# A nanobody against a Vibrio OmpA family protein

The starting design is a 121-residue nanobody (VHH) that lies across a largely helical surface of its target, an OmpA family protein from Vibrio. Every structure and every effect on binding described here comes from computation rather than experiment.

The target, possibly a single domain of the protein: MQDEKIEKVEATNATESCTFDKNSMSLVLHYDTNEHYLTNVHKQAISKYLELVNEDKRILVEGHTDDVGSQAYNKSLSLRRASTASKYLKKDLGLGNRIVEKAFGESAPICKVNENKLSGCNRRVVLTIE

The starting nanobody: QVQLVETGGGSVQAGDSLTLSCAASERTSSFYMMGWYRQVPGKEREPVAALLIRRRIINYADSVEGRFTISRDNAKNTMYLRMSSLKPEDTAVYYCAALRVRDGEDPERYWGQGTQVTVSS

Co-folded model of the target and the binder:
């Protein structure tokens, strides 16, 4: 039987601003170049994704960038991405004590340019319930 | 169109208890999240207690955990905040809040007007 909650959160291909990774059970929020603020589409996806959380789980928030620009710039950008997402969870949803935030800059790519033609696949925040 | 009305605020002494009520103009089960926030003049509103309705997840600010309890009565469309062992630093305007999330729509947040709680030493 189909799980309607999961399918509503999962975005279709690379033109969507959100995707769900079924292997890690993670929500991936995609960003345009140099952007770090959450969109309303991101917020809606977060709301659906958190229906998977239970009372004892933490939420890991990871910021990531593509490899364009300096390492220092990308570390800072990934921190801004993780921080704005974490602030929403902490302030708007009141989940402050559950949030673990990390920033990776460009150091943890999931897509290679030659193997993935999707622009911006590495520009992301990843939410994982653990 | 959604209305949230807080009641139960007032002046009490340190160590006393108060219960705040938030009456909603529609079923509380229609919201994704409900919660209590408080604001001291000159500071941002801060979350005090949050309830994610469908999963029944409750989260408290560290400063109130163990002293405050959030609950709701679905039949009355009302959320409560039972505050015990009150301290002068709990003095603030308390706001009820709700967040609605529907497919295909932007998330929408609603606020009540606020109710003053004053705790004297």
């Amino acid at each position: 039987m189909q799980d309607e909650k999961i399918e509503k959160v999962e975005a279709t291909n690379a033109t969507e601003s959100c995707t769900f990774d079924k292997n890690s059970m993670s929500l991936v929020l995609h960003y345009d170049t140099n952007e770090h603020y959450l969109t309303n589409v991101h917020k809606q996806a977060i709301s659906k994704y958190l229906e998977l959380v239970n009372e004892d789980k933490r939420i890991l928030v990871e910021g990531h960038t593509d490899d364009v620009g300096s390492q220092a710039y990308n570390k800072s950008l990934s921190l801004r991405r993780a921080s704005t997402a974490s602030k929403y969870l902490k302030k708007d949803l009141g989940l402050g004590n559950r949030i673990v935030e990390k920033a990776f800059g460009e150091s943890a790519p999931i897509c290679k340019v030659n193997e993935n033609k999707l622009s911006g696949c590495n520009r992301r925040v990843v939410l994982t319930i653990e | 169109q959604v209305q949230l009305v807080e009641t139960g605020g007032g002046s009490v002494q340190a160590g006393d208890s108060l219960t705040l009520s938030c009456a909603a103009s529609e079923r509380t089960s229609s919201f994704y999240m409900m919660g209590w926030y408080r604001q001291v003049p000159g500071k941002e509103r801060e979350p005090v207690a949050a309830l994610l309705i469908r999963r029944r997840i409750i989260n408290y600010a560290d400063s109130v955990e163990g002293r405050f309890t959030i609950s709701r009565d679905n039949a009355k469309n009302t959320m409560y905040l039972r505050m015990s062992s009150l301290k002068p630093e709990d003095t603030a305007v308390y706001y009820c809040a709700a967040l609605r999330v529907r497919d295909g729509e932007d998330p929408e947040r609603y606020w009540g007007q606020g109710t003053q709680v004053t705790v004297s030493s």

Numbering runs sequentially along each chain and follows no antibody scheme. In the binder's CDR1, Tyr32 rests on target Ser47 and Met33 on target Leu93. CDR2 meets the target around Glu51 and Glu55 and again from Gly94 to Arg98, while CDR3 reaches its Asn40, Gln44, Ser47, Lys48 and Asp92. The framework also takes part, placing Tyr37 and Pro47 against the stretch from target Lys91 to Gly94.

Each round makes one or more swaps in the template, the best binder design so far.

## The arginines facing target Asp92 and Glu51

Round 1 compares p.Arg109Phe, in CDR3, with the template, and its binding is predicted to be worse. The arginine donates a hydrogen bond to the backbone of target Asp92, whereas the variant cannot be placed reliably on the target. A phenyl ring has neither a donor nor a positive charge, so it probably suits this acidic neighbour poorly. The template keeps Arg109.

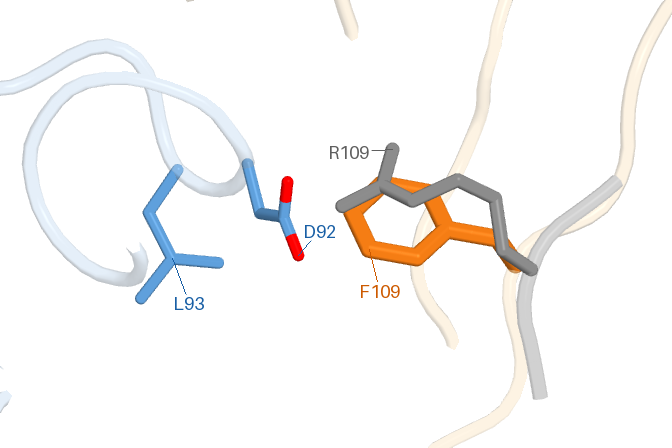
The p.Arg109Phe swap, with the old side chain in gray, the new one in orange, and target Asp92 and Leu93 in blue. In every panel, a dashed line is a polar contact in that particular model; the text goes by what most predictions agree on, which may be fewer bonds.

Round 2 makes p.Arg54His in CDR2: a probable impairment of computed binding. Binder Arg54 forms a salt bridge with target Glu51, although it also lies near the like charge of target Lys5. Histidine, shorter and mostly neutral, yields no dependable model of the complex. Any relief from repulsion seems not to repay the loss of arginine, and the swap is dropped.

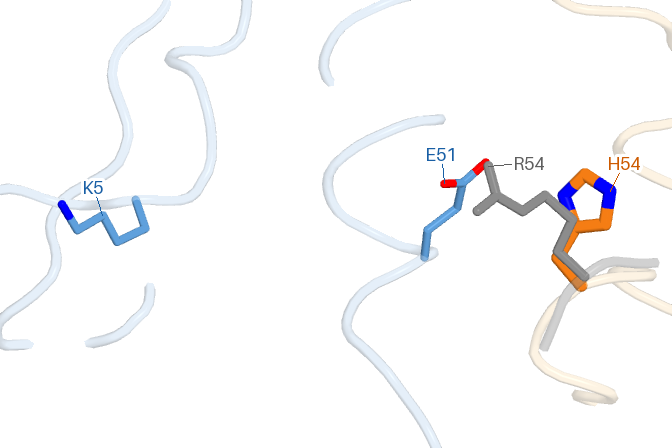
The p.Arg54His swap beside target Lys5 and Glu51.

Round 3 tries p.Arg54Lys, which counts as a predicted loser for binding. Lysine could in principle preserve the pairing with target Glu51, yet its complex is also uncertain. Positive charge alone appears insufficient, and arginine's reach or its flat guanidinium group may matter. Arg54 stays.

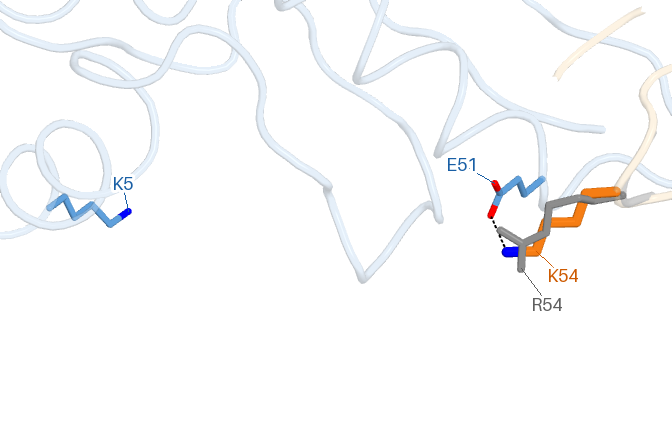
The p.Arg54Lys swap with target Lys5 and Glu51.

## CDR3 near target Asn40 and CDR2 near target Gly94

Carrying p.Asp106Pro in round 4, the binder is expected to attach more firmly. The CDR3 aspartate both hydrogen-bonds to and lies against target Asn40, and proline keeps only the packing. Elsewhere, binder Arg55 gains a hydrogen bond to target Asn54. The benefit may come from removing a carboxylate that is costly to draw out of water, or from a small resettling of the interface. This variant becomes the template.

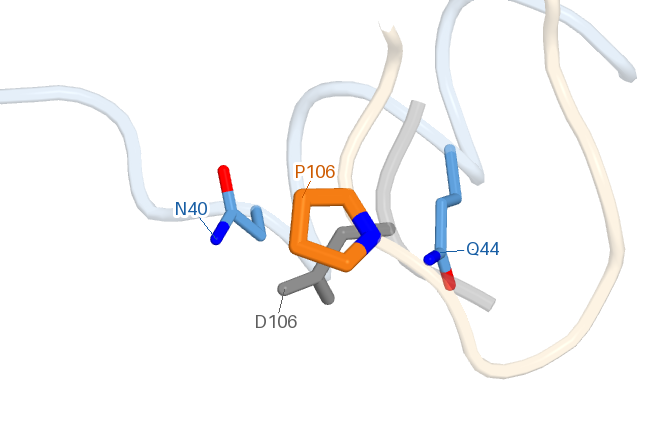
The p.Asp106Pro swap near target Asn40 and Gln44.

When round 5 introduces p.Ala50Lys and p.Asn59Gln into CDR2, the modelled complex is far weaker. In the template, the small Ala50 sits against target Gly94, while Asn59 hydrogen-bonds to that glycine's backbone and to target Asn97 and Arg98. The variant has no trustworthy placement. Lysine may crowd a close fit, and glutamine's extra methylene may push the amide out of register, but the effects cannot be separated. Neither swap is kept.

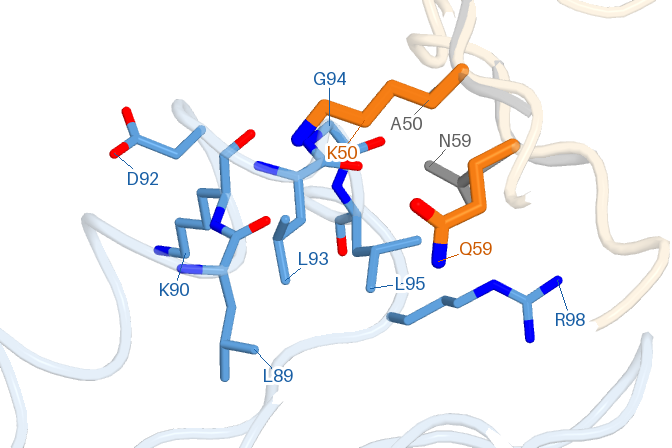
The p.Ala50Lys and p.Asn59Gln swaps, overlaid on the template's pose, with target residues including Gly94, Leu95 and Arg98.

Round 6 sets p.Pro107Val against the template, and its computed binding is far worse. The CDR3 proline leans on target Lys43, but with valine no convincing arrangement emerges. Since both side chains are small and nonpolar, the ring's shape or its restraint on the backbone is the likelier asset. Pro107 is retained.

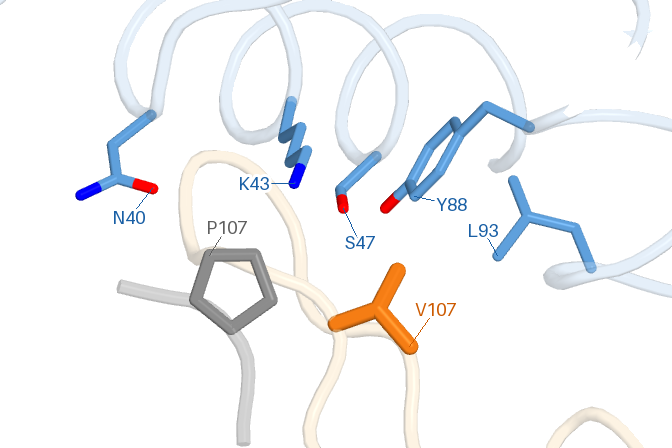
The p.Pro107Val swap among target Asn40, Lys43, Ser47, Tyr88 and Leu93.

## The loops along target Asn40 to Glu55

Round 7 brings p.Asp103Phe to CDR3: a large predicted impairment. The aspartate forms a salt bridge with target Lys48, and the variant's contacts cannot be established. Because the swap removes a charge and adds a bulky ring at once, it does not show that the bridge is essential. The loop may simply accommodate an aromatic group badly. The template stands.

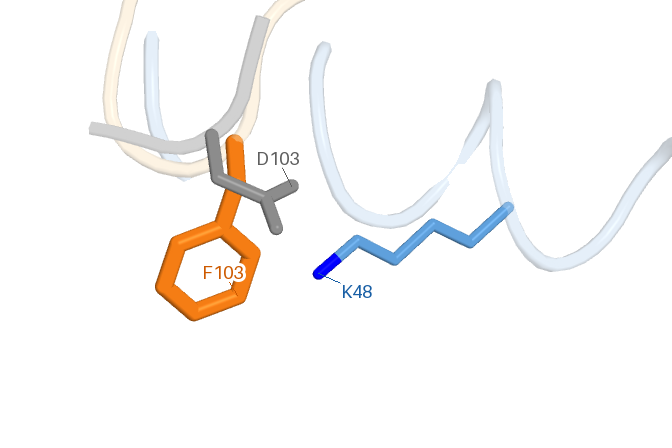
The p.Asp103Phe swap, overlaid on the template's pose, next to target Lys48.

In round 8, p.Pro106Ala is best called neutral for predicted binding. Proline rests on target Asn40, whereas alanine only grazes it and target Gln44. Binder Arg54 also loses its salt bridge to target Glu51, and binder Pro107 its contact with target Lys43. These losses do not explain the even result, which suggests that shedding aspartate matters more at position 106 than acquiring a ring. The template keeps proline.

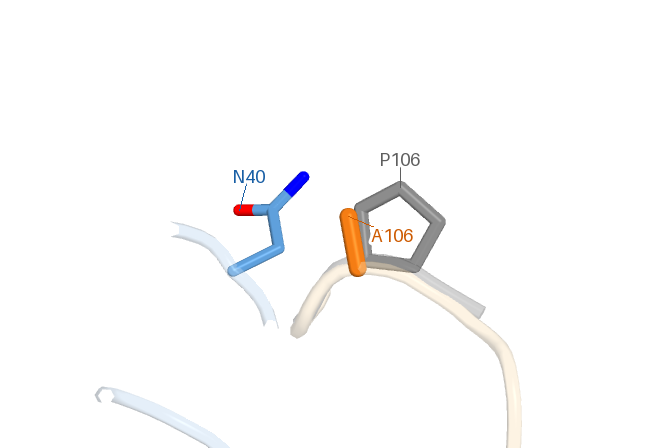
The p.Pro106Ala swap beside target Asn40, with the old binder overlaid on the new pose.

With p.Arg55Tyr, p.Asp103Tyr and p.Gly104His in round 9, the binder is expected to hold far less firmly. Template Arg55, in CDR2, hydrogen-bonds to target Asn54 and to the backbone of target Glu51 and Val53. In CDR3, Asp103 pairs with target Lys48 and Gly104 skims target Gln44. The three rings leave the binding geometry unresolved. Aromatic bulk at position 103 is again a suspect, but no single swap can be blamed, and all are discarded.

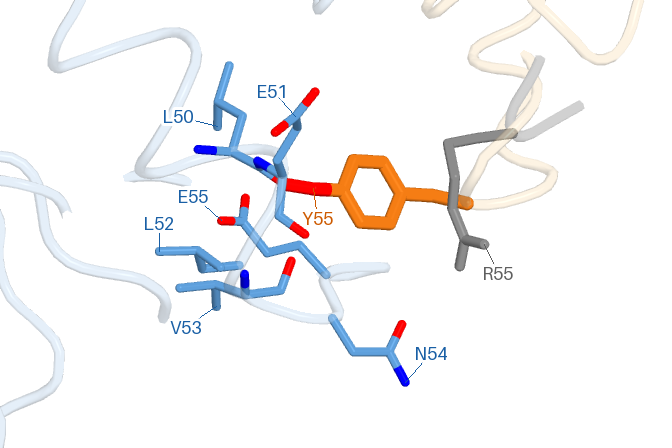
The p.Arg55Tyr swap along target Leu50 to Glu55.

## The CDRs around target Ser47, Leu50 and Leu93

When round 10 combines p.Tyr32Phe, p.Ile57Leu and p.Asp103Ser, the computed complex is tighter. In CDR1, Phe32 gives up tyrosine's hydrogen bond to the backbone of target Ser47 but extends its packing from that serine to target Leu50 and Leu93, a nonpolar patch well suited to a plain ring. In CDR2, residue 57 shifts from target Asn54 and Glu55 to target Val53 and Arg98. Ser103 makes no lasting contact, so the bridge to target Lys48 appears dispensable here.

Binder Arg54, Val101 and Pro107 gain packing against target Glu51, Gln44 and Asn40, respectively, while binder Glu44 loses a salt bridge to target Lys91. Broader packing plausibly outweighs the lost polar contacts, although the credit belongs to the set. All three swaps enter the template.

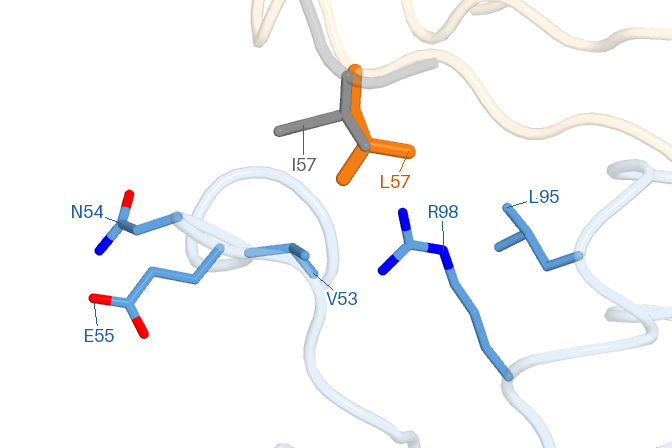
The p.Ile57Leu swap with target Val53, Asn54, Glu55, Leu95 and Arg98.

Round 11 weighs p.Phe32Val with p.Arg109Tyr against this template, and predicted binding is far worse. Val32 still touches target Ser47 but no longer reaches the two leucines. Tyr109 lies against target Asp92 and hydrogen-bonds to it, replacing arginine's bond to the backbone. Binder Glu44 regains its salt bridge and binder Leu57 and Ile58 add contacts, while binder Pro107 leaves target Asn40. Uncovering the leucines is a plausible cost, but round 1 also casts doubt on a ring at position 109. Both swaps are dropped.

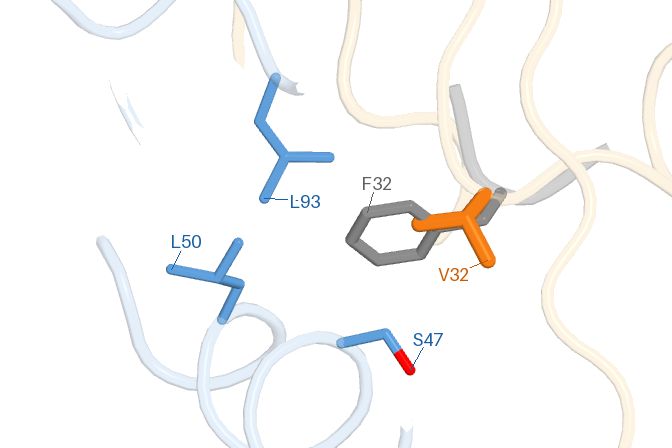
The p.Phe32Val swap facing target Ser47, Leu50 and Leu93.

Round 12 joins p.Arg55Asn, p.Asn59Leu and p.Gly104Thr: a large impairment of modelled binding. No credible complex is available to show what replaces the hydrogen bonds of binder Arg55 and Asn59, or the glycine's faint touch on target Gln44. Leucine's side chain cannot reproduce the bonds from Asn59 to target Gly94, Asn97 and Arg98, which makes it a reasonable but unproven culprit. The template is unchanged.

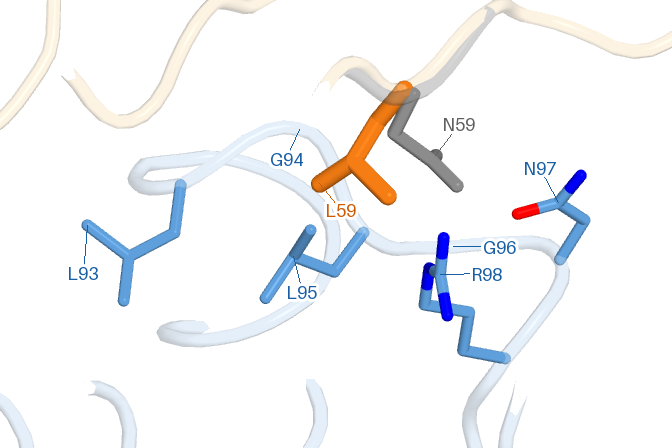
The p.Asn59Leu swap, overlaid on the template's pose, along target Leu93 to Arg98.

Carrying p.Met33Gln and p.Arg55Asn in round 13, the binder is predicted to grip more firmly. Gln33 preserves methionine's packing against target Leu93 and adds a hydrogen bond to its backbone. Asn55 stays against target Glu51 and bonds to the backbone of target Leu50 and Val53, giving up arginine's bonds to target Glu51 and Asn54. Binder Arg109 trades packing for a salt bridge with target Asp92, binder Tyr37 loses its bond to target Lys91, and binder Pro106 comes away from target Asn40.

Neutral amides seem well matched to this accessible target backbone, though neither swap is tested alone. The result also suggests that the trouble in round 12 lies with the swaps accompanying Asn55. The pair is carried forward.

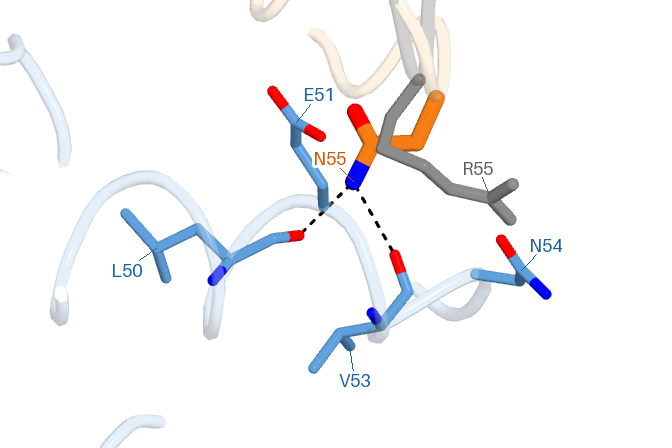
The p.Arg55Asn swap beside target Leu50, Glu51, Val53 and Asn54.

## CDR3 beside target Gln44 and Tyr88

When round 14 introduces p.Gly104Leu, the predicted strength of the complex is about the same. Leucine, like glycine, merely brushes target Gln44, so its added bulk apparently meets neither a pocket nor an obstacle. The template keeps glycine.

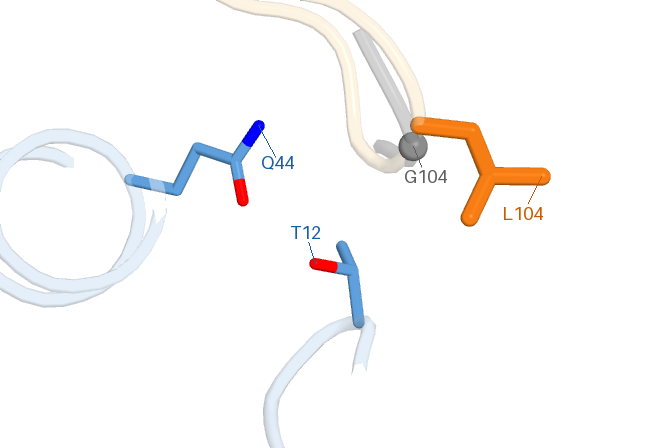
The p.Gly104Leu swap with target Thr12 and Gln44.

Round 15 compares p.Leu99Pro with the template, and computed binding is far worse. The leucine makes only glancing contact with target Tyr88 and Leu93, yet the proline variant cannot be positioned with any certainty. Direct contacts do not explain so large a loss. Proline removes a backbone NH and restricts the chain, which may distort the base of CDR3. Leu99 stays.

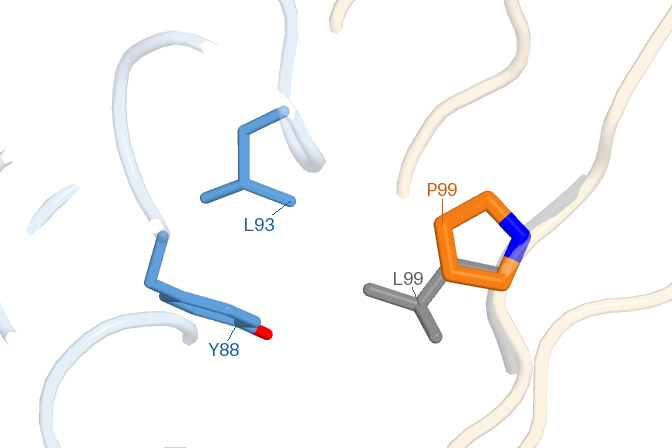
The p.Leu99Pro swap, overlaid on the template's pose, near target Tyr88 and Leu93.

## The whole interface

The best design is the template from round 13, which carries p.Tyr32Phe, p.Met33Gln, p.Arg55Asn, p.Ile57Leu, p.Asp103Ser and p.Asp106Pro. Its interface is modelled with confidence, and it is predicted to bind far better than the starting nanobody.

Its sequence: QVQLVETGGGSVQAGDSLTLSCAASERTSSFFQMGWYRQVPGKEREPVAALLIRNRLINYADSVEGRFTISRDNAKNTMYLRMSSLKPEDTAVYYCAALRVRSGEPPERYWGQGTQVTVSS

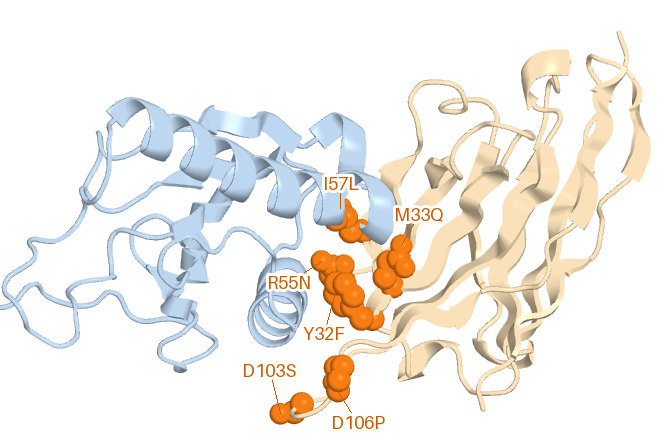
The final complex, with the target in pale blue, the binder in pale orange, and side chains that differ from the start as orange spheres.

The predictions favor a binder that covers target Leu50 and Leu93 with a nonpolar ring at position 32 and offers hydrogen bonds to the surrounding target backbone. Amides serve that purpose at binder positions 33, 55 and 59, joined by framework Tyr37. Arginine is preferred at binder positions 54 and 109, opposite target Glu51 and Asp92. The favored binder also keeps a small Ala50 against target Gly94, Leu57 against target Arg98, and Val101 and Pro107 along the helix from target Asn40 to Ser47, with proline or alanine at position 106.

The same predictions argue against rings at binder positions 103 and 109, histidine or lysine at 54, valine at 107 and proline at 99, and they show no gain from leucine at 104. On the less certain evidence of combined swaps, they also discourage shrinking residue 32, enlarging residue 50 or replacing Asn59.